Antibody Fv mutations against the NAD kinase of Syntrophomonas wolfei

The site on this NAD kinase (nadK) poses a problem of mixed chemistry. Its strands present backbone groups and polar or charged side chains beside leucine and methionine, so a binder must cover nonpolar surface while replacing the hydrogen bonds that water would supply. All structures and outcomes here are computed, not measured, with each effect judged by comparing predicted interfaces.

Target sequence: MKIILVNNRFKENTEKKAQEIAGQLSALNVEVIIDNGLDEPYAGTVDFIMVLGGDGTMLRAARRYGQRAIPVLGVNMGTVGFLSNIEINELAEYLPLILREEYSLEARMMLEVAVFQQQSLLTRVFCLNELLLRSNSPRMLSFALEISGQKLEPYRGDGLIVSTTTGSTAYSLSAGGPIADPQLDAFIVTPVASHIINKRPLVVSPEREISLHLLEEREAIIGIDGQIKMDFGAENRVLIKRAPHPLLMVNLKAKPFFTSIDRSLQRQ

Starting Fv: VH: QVQLQQWGAGLLKPSETLSLTCAVYGGSFSGYYWSWIRQPPGKGLEWIGYIYYEGSTYYNPSLKSRVTISVETSKNQFSLKLSSVTAADTAVYYCAREGFLHWSPYGMDVWGRGTLVTVSS VL: DIEMTQSPDSLAVSLGERATINCRSSQSVLYSSFNKNYLAWYQQNPGQPPKLLIYWASTRESGVPDRFSGSGSGTDFTLTISSLQAEDVAVYYCQQYYSTPYTFGQGTKVEIK

The predicted pose of the binder on its target:
Amino acid sequence: MKIILVNNRFKENTEKKAQEIAGQLSALNVEVIIDNGLDEPYAGTVDFIMVLGGDGTMLRAARRYGQRAIPVLGVNMGTVGFLSNIEINELAEYLPLILREEYSLEARMMLEVAVFQQQSLLTRVFCLNELLLRSNSPRMLSFALEISGQKLEPYRGDGLIVSTTTGSTAYSLSAGGPIADPQLDAFIVTPVASHIINKRPLVVSPEREISLHLLEEREAIIGIDGQIKMDFGAENRVLIKRAPHPLLMVNLKAKPFFTSIDRSLQRQ
Amino acid sequence: QVQLQQWGAGLLKPSETLSLTCAVYGGSFSGYYWSWIRQPPGKGLEWIGYIYYEGSTYYNPSLKSRVTISVETSKNQFSLKLSSVTAADTAVYYCAREGFLHWSPYGMDVWGRGTLVTVSS
Amino acid sequence: DIEMTQSPDSLAVSLGERATINCRSSQSVLYSSFNKNYLAWYQQNPGQPPKLLIYWASTRESGVPDRFSGSGSGTDFTLTISSLQAEDVAVYYCQQYYSTPYTFGQGTKVEIK
């Protein structure tokens, strides 16, 4: 059995704990690959991914490995978020079930984000929470939103968020979007500081294609999960679709989404 | 390993339509862009266009009015049609996969063997 | 369109010696957001399809011998064969995939002197 152990090298206690867990797994004849975010993603075959940390570390794991259909377990290291399933002090209890593959999976929709320069594909990134289009200057953006070829009235403001239901509790929430059940597949389209008062958040079928481009030359940025930043200009467009594969999140311990909402939001 | 096999008619008369098919074996069809490239005898390479596995196409502007690329996803196949051929369209035609790694394209990593298409003068 | 210019058009090199091929693009092929040059090198043996050697200007494709290396950034690129072997006799193409239409250099024929 081969496992990727994902941690955040900038948190000293997670690095120490990752080495400890790697040693314990190696003693059980489990091959461990440590991914601390510095190297390229591991390209070889693996059976399981264990994420040590909070929601940010899970987002990185999802971008790196989410399209590979590998079970991913979130292990909380202190701050409760939305994407962990068990606590670090419970890992020893659940480890036999992990090794025997005795767990259930919850599918979480991901975004496929493709950025073009005119007709040329510059990048294709998969993300778990959201794409953010925002101004990179004091000036507002003027931009077009198309949904499956249907052009909406132009937007004007600081930007726009296109999120998954999983991302509904992230930046989309702060910008006025709804909290959505992460078991639903949908896009949530949330304006950021819109100058146009009648622009409301939209909930959109996951079968739609969403396209964004600027209507004026402005300095803008595309942000992915709050962790990747790309320049975006008048010759660019971005196409957003449901990713081919969901993130497969491991359930070892019941974590009711609705009864935990206030606690999870407060402890961030 | 991913392999591409291509077929189609190799001899055409002027004004006919070139039609080639490429089938994908030993790997995923989904999630990739699929390209056609041509090479006149003794000459360099010209990119014709590509298609995403779900059907979105992009064509070289020099050929756009005459070219159609399509997919048959259920068969893991994609095809090229080039209408109104002339002797200038005589070339070896290749299908290829556009490689993707770590969010970035990296060129054409798998190629078909090529099909010589001759257009009589 | 981004024009790709190779030099020389042909090159004769003694067995075991260094071969150097240059490629220049009319515009930058660097995607600056990810600091990656969208430039590839291909080898084409007679009667065969092109084979990918180098991508992102300097990254060797799996299975390509260590004697092949790529360098350069932006508009100027170089393929180096550090010790030419008999099987390296081929035509070599650079290609940009930064902007459609994707374009190739005219090719460089490498021969043993």

Numbering is sequential along each chain, without an antibody scheme. Binder residues are marked heavy or light. Each round mutates the incumbent, the best design so far.

Round 1. Introduce light S99T and the result is a decline in predicted binding. The CDR-L3 serine hydrogen-bonds to target S120 through its backbone, whereas threonine uses its side chain. The backbone bond from light Y98 to that serine gives way to one from light T100, suggesting that the branched residue shifts the loop. The starting design remains the incumbent.

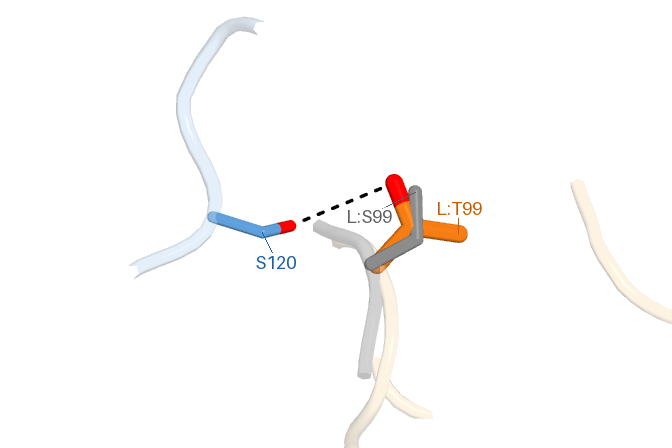
Light S99T beside target S120, with the old side chain in gray, the new one in orange and the target in blue. Dashes in these pictures mark polar contacts in a single prediction; the text follows the consensus of the predictions, so the two can differ.

Round 2. The variant with heavy Y52W+Y58N and light S99T shows reduced predicted binding and is dropped. In CDR-H2, heavy Y52 hydrogen-bonds to target E112 and R124, but tryptophan, lacking the hydroxyl, only rests against the arginine. Heavy N58 trades packing on target Q119 for a bond to its backbone, and light T99 behaves as before. The lost tyrosine bonds are a plausible cost.

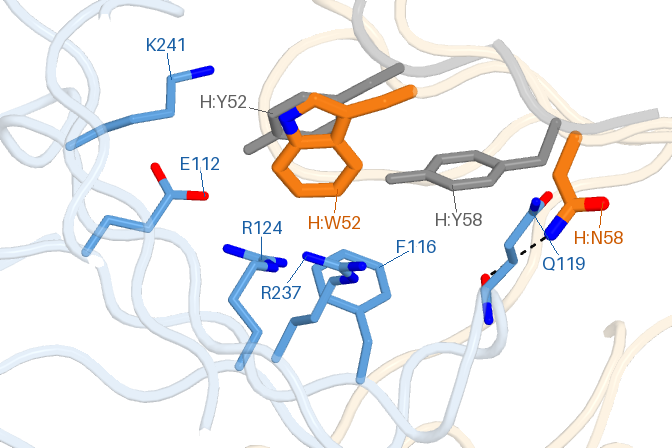
Heavy Y52W+Y58N with target E112, Q119 and R124.

Round 3. Put simply, heavy Y52W with light S99T is predicted to make the binder hold far less tightly. No reliable binding arrangement emerges, so contacts cannot explain the drop, and the incumbent stays. Only the absence of heavy Y58N separates this variant from round 2, which suggests that the asparagine limits the damage there.

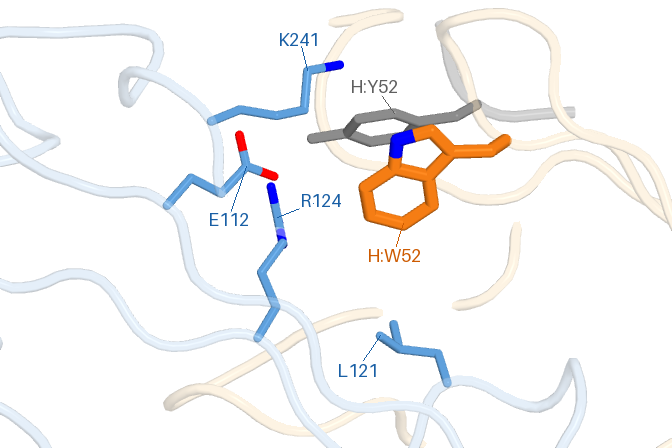
Heavy Y52W among target E112, L121, R124 and K241.

Round 4. In this binder, heavy Y58N with light S99T boosts predicted binding, giving a new incumbent. Heavy N58 again replaces ring packing with a hydrogen bond to the backbone of target Q119. Light T99 only grazes target S120, while light T100 bonds to it through backbone and side chain. Comparison with round 1 credits heavy Y58N in this background, probably because a small amide suits an accessible backbone. Comparison with round 2 shows that heavy Y52W is harmful here.

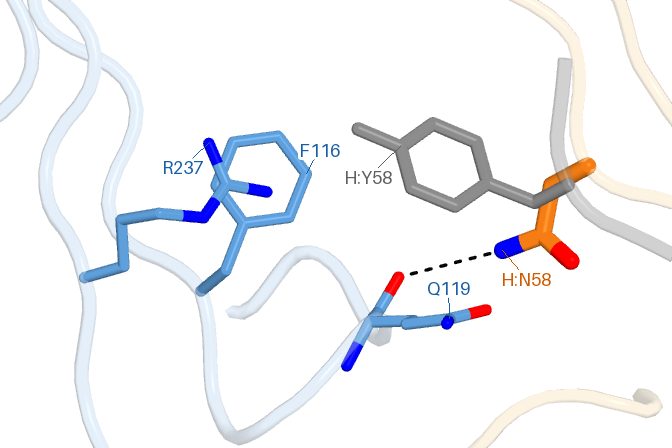
Heavy Y58N near target F116, Q119 and R237.

Round 5. Introduce heavy Y50T+Y53H with light Y102R and there is essentially no shift in predicted binding. Heavy position 50 loses marginal contact with target Q119 and L121, and heavy position 53 leaves target P244. Light R102, in CDR-L3, merely brushes target S120. New packing elsewhere, including heavy W103 against target R63, may offset the losses. The incumbent is retained.

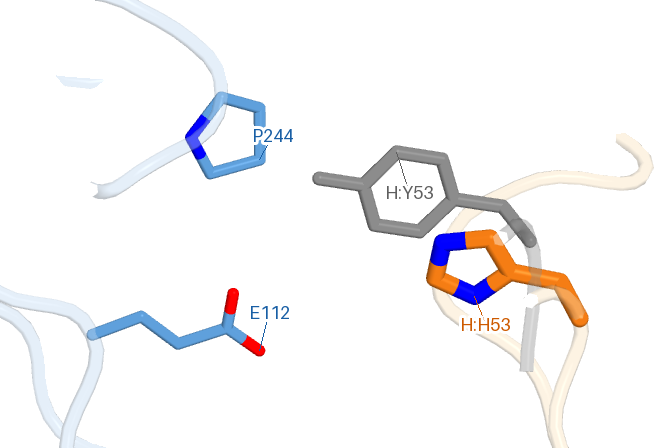
Heavy Y53H with target E112 and P244.

Round 6. The variant with heavy Y52A+W103F and light T100Y shows greatly reduced predicted binding and is discarded. In the incumbent, heavy Y52 bonds to target E112 and R124, and light T100 to target S120. Heavy W103, in CDR-H3, pairs backbone to backbone with target R124 and covers target V125 and I228. The variant cannot be placed reliably on the target, so blame cannot be assigned, although disturbing several anchors together is a likely cause.

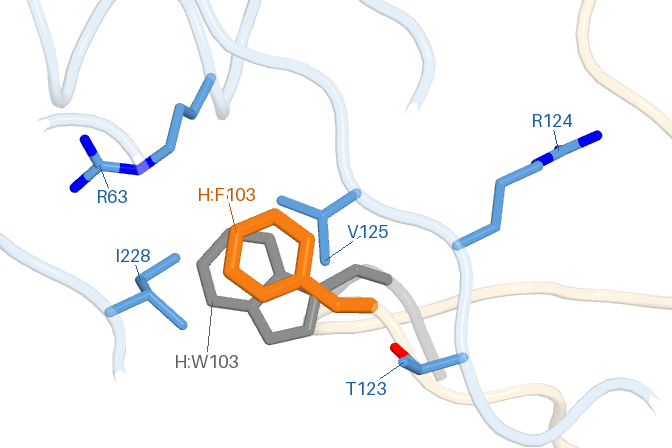
Heavy W103F with target R63, T123, R124, V125 and I228.

Round 7. Heavy S28L+S56W with light F34V+T99L leaves the modelled grip about as tight as before. The enlarged side chains all find surface: heavy L28 on target R68 and H245, heavy W56 on target F116, and light L99 on target S120. In CDR-L1, however, valine gives up the packing of light F34 on target T123, I228 and M230, and light S33 loses its bond to the backbone of target D231. Gains and losses appear to cancel, and none of the mutations is kept.

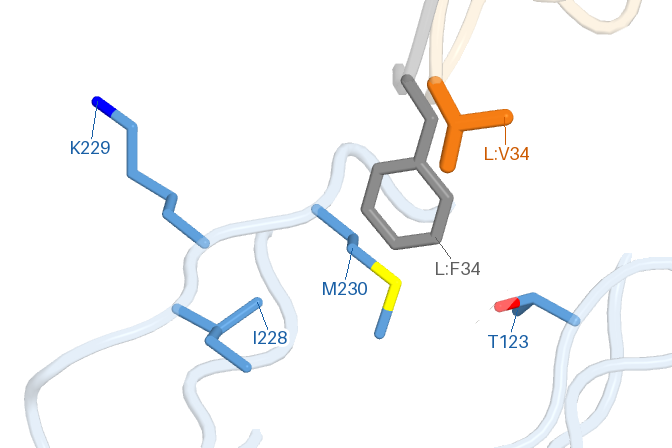
Light F34V facing target T123, I228, K229 and M230.

Round 8. In this binder, heavy Y50E+Y52W+Y53H with light Y102R strengthens predicted binding, and the set is carried forward. Light R102 hydrogen-bonds to target S120, where tyrosine has no stable contact. Light Y98 regains its backbone bond to that serine as light T100 lets go. Heavy E50 and H53 make no lasting target contact, and heavy W52 again trades hydrogen bonds for packing on target R124. The variant differs from round 5 only in heavy E50 and W52. Perhaps the glutamate helps orient the new arginine, or tryptophan fits better in this setting, but neither is tested separately.

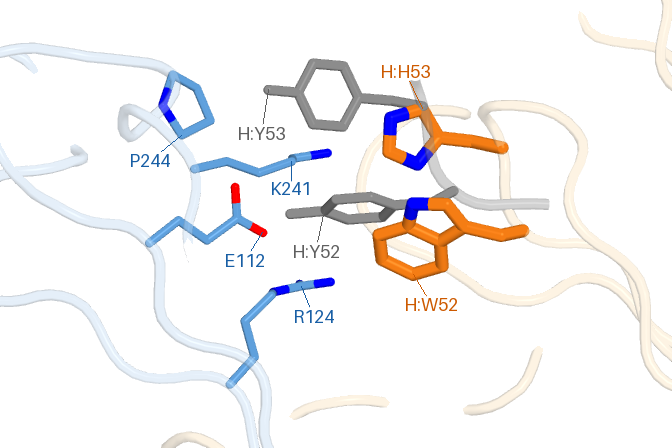
Heavy Y52W+Y53H with target E112, R124, K241 and P244.

Round 9. Introduce light S32H and predicted binding hardly moves, so the incumbent stands. Histidine hydrogen-bonds to target D231, which the CDR-L1 serine scarcely reaches. Elsewhere, heavy H102 gains a bond to target E40 while heavy G31 loses one to target R124. A new polar contact may do little more than repay the cost of displacing water.

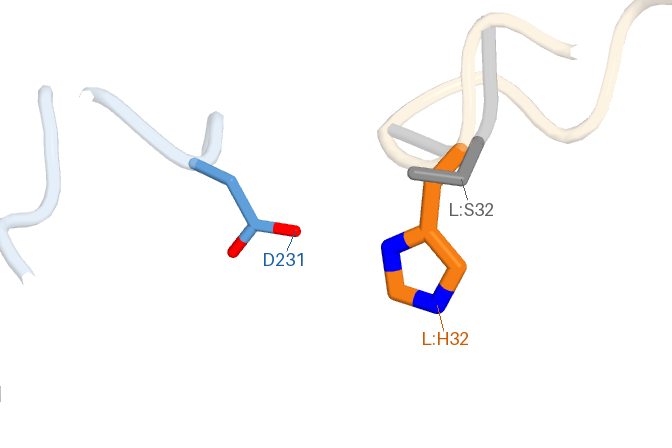
Light S32H beside target D231.

Round 10. The heavy W52Y+F100L+L101K+S104T variant shows improved predicted binding and becomes the incumbent. Restored heavy Y52 both hydrogen-bonds to target R124 and lies against it. In CDR-H3, heavy T104 bonds to target T123, where serine has no steady partner. Heavy L100 gives up most of the phenylalanine's contact with target L121 and R124, and heavy position 101 stays off the target. Heavy W103 moves its packing from target R63 and V125 to target R124 and F126. Better polar pairing along the strand may explain the gain, though no mutation is isolated.

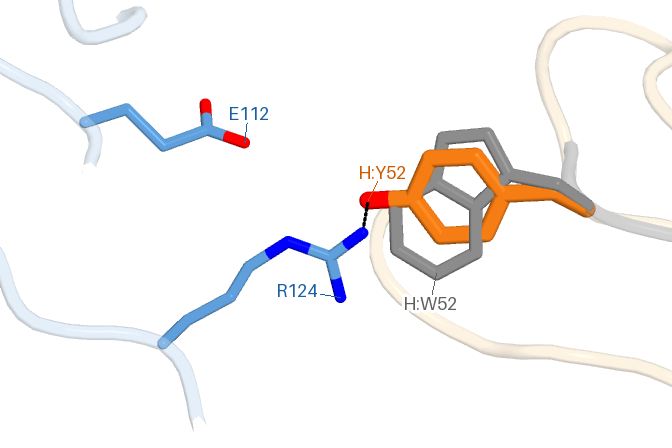
Heavy W52Y with target E112 and R124.

Round 11. Put simply, heavy S56D is expected to leave the binder holding much as before. Neither residue at this CDR-H2 position makes a stable target contact. Heavy E54 is no longer close to the like-charged target E209, but this brings no evident benefit, and the mutation is not adopted.

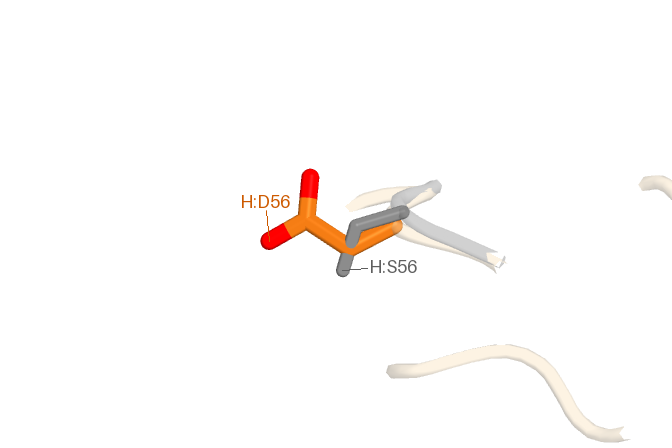
Heavy S56D, with no target residue near enough to be drawn.

Round 12. In this binder, heavy S56E with light S32R+F34Y does not appreciably alter predicted binding. Heavy E56 brings a negative charge near target E209. Light S32 bonds to target D231 in the present incumbent, and arginine forfeits that contact, while light Y31 and S33 also lose bonds to the aspartate. Light Y34 keeps the ring packing on target T123 and M230 and adds a hydrogen bond to the threonine, which may compensate. The incumbent stays.

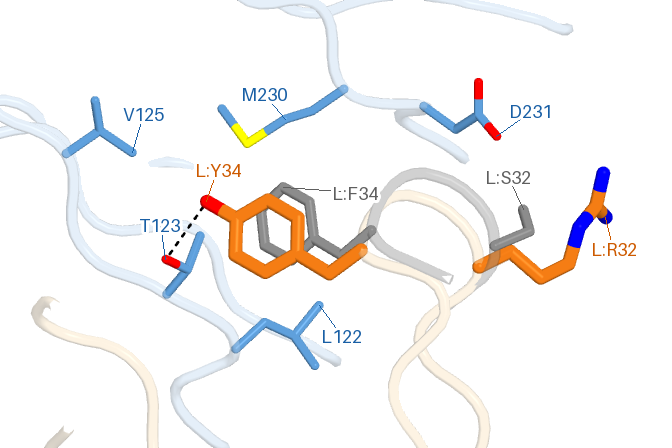
Light S32R+F34Y with target T123, M230 and D231.

Round 13. Introduce light S32R+F34Y alone and predicted binding stays level with the incumbent, which is kept. Light Y34 again bonds to target T123, while light R32 only skims target D231 and its neighbours lose the same bonds. The similar result in round 12 implies that heavy E56 costs little despite the nearby like charge.

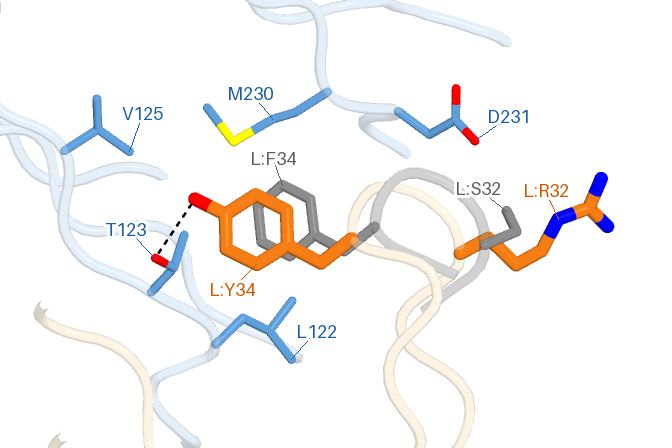
Light S32R+F34Y near target L122, T123, V125, M230 and D231.

Round 14. The variant with heavy E50Q and light S32R+F34Y shows essentially unchanged predicted binding and is not retained. Heavy Q50, like the glutamate, has no steady target contact, so a negative charge there seems dispensable. Light R32 now forms a salt bridge with target D231, and light Y34 bonds to target T123. Bonds lost from light Y31 and S33 to target D231, and from heavy H102 to target E40, may balance these gains.

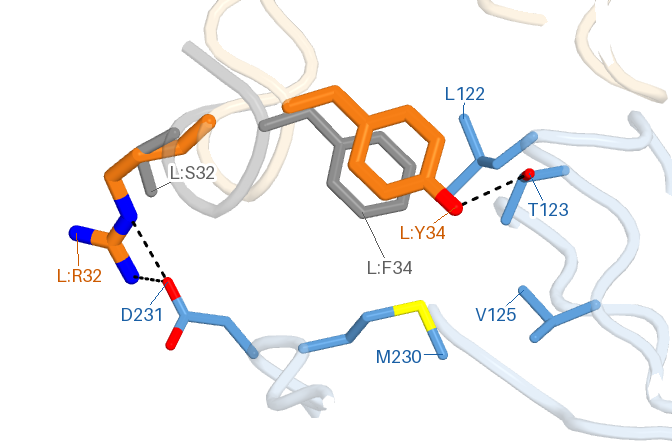
Light S32R+F34Y alongside target T123, M230 and D231.

The best design overall is that of round 10, which is predicted to bind far better than the start. It carries heavy Y50E+Y53H+Y58N+F100L+L101K+S104T and light S99T+Y102R, and its interface is modelled with confidence.

Final Fv: VH: QVQLQQWGAGLLKPSETLSLTCAVYGGSFSGYYWSWIRQPPGKGLEWIGEIYHEGSTNYNPSLKSRVTISVETSKNQFSLKLSSVTAADTAVYYCAREGLKHWTPYGMDVWGRGTLVTVSS VL: DIEMTQSPDSLAVSLGERATINCRSSQSVLYSSFNKNYLAWYQQNPGQPPKLLIYWASTRESGVPDRFSGSGSGTDFTLTISSLQAEDVAVYYCQQYYTTPRTFGQGTKVEIK

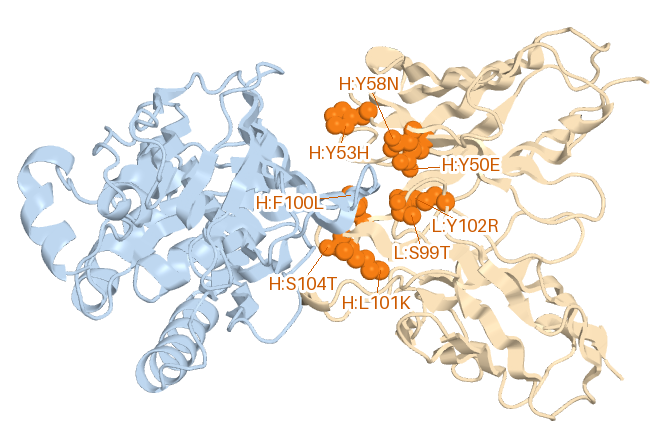
The whole final complex, with the target in pale blue, the binder in pale orange and side chains that differ from the start as orange spheres.

The predictions favor a binder that follows target residues 117 to 126 with hydrogen bonds flanked by aromatic packing. The best-supported choice is asparagine at heavy 58, facing the backbone of target Q119. Tyrosine at heavy 52 suits target R124, while tryptophan there is tolerated only in some backgrounds. Light R102 and heavy T104 supply polar partners for target S120 and T123, although each succeeds only within a group of mutations. Heavy W103 provides backbone pairing and a broad ring, heavy Y33 covers target L121, and light Y31, Y38 and Y98 surround target L122. At light 34, either phenylalanine or tyrosine serves against target T123 and M230, and serines at light 32 and 33 suffice for target D231.

The predictions disfavor light S99T on its own, heavy Y52W added in the early light T99 backgrounds, and shrinking heavy 52 and 103 while enlarging light 100. Extra charge or bulk at heavy 56 or light 32 brings no net predicted gain in the variants tried, even when it creates a new contact.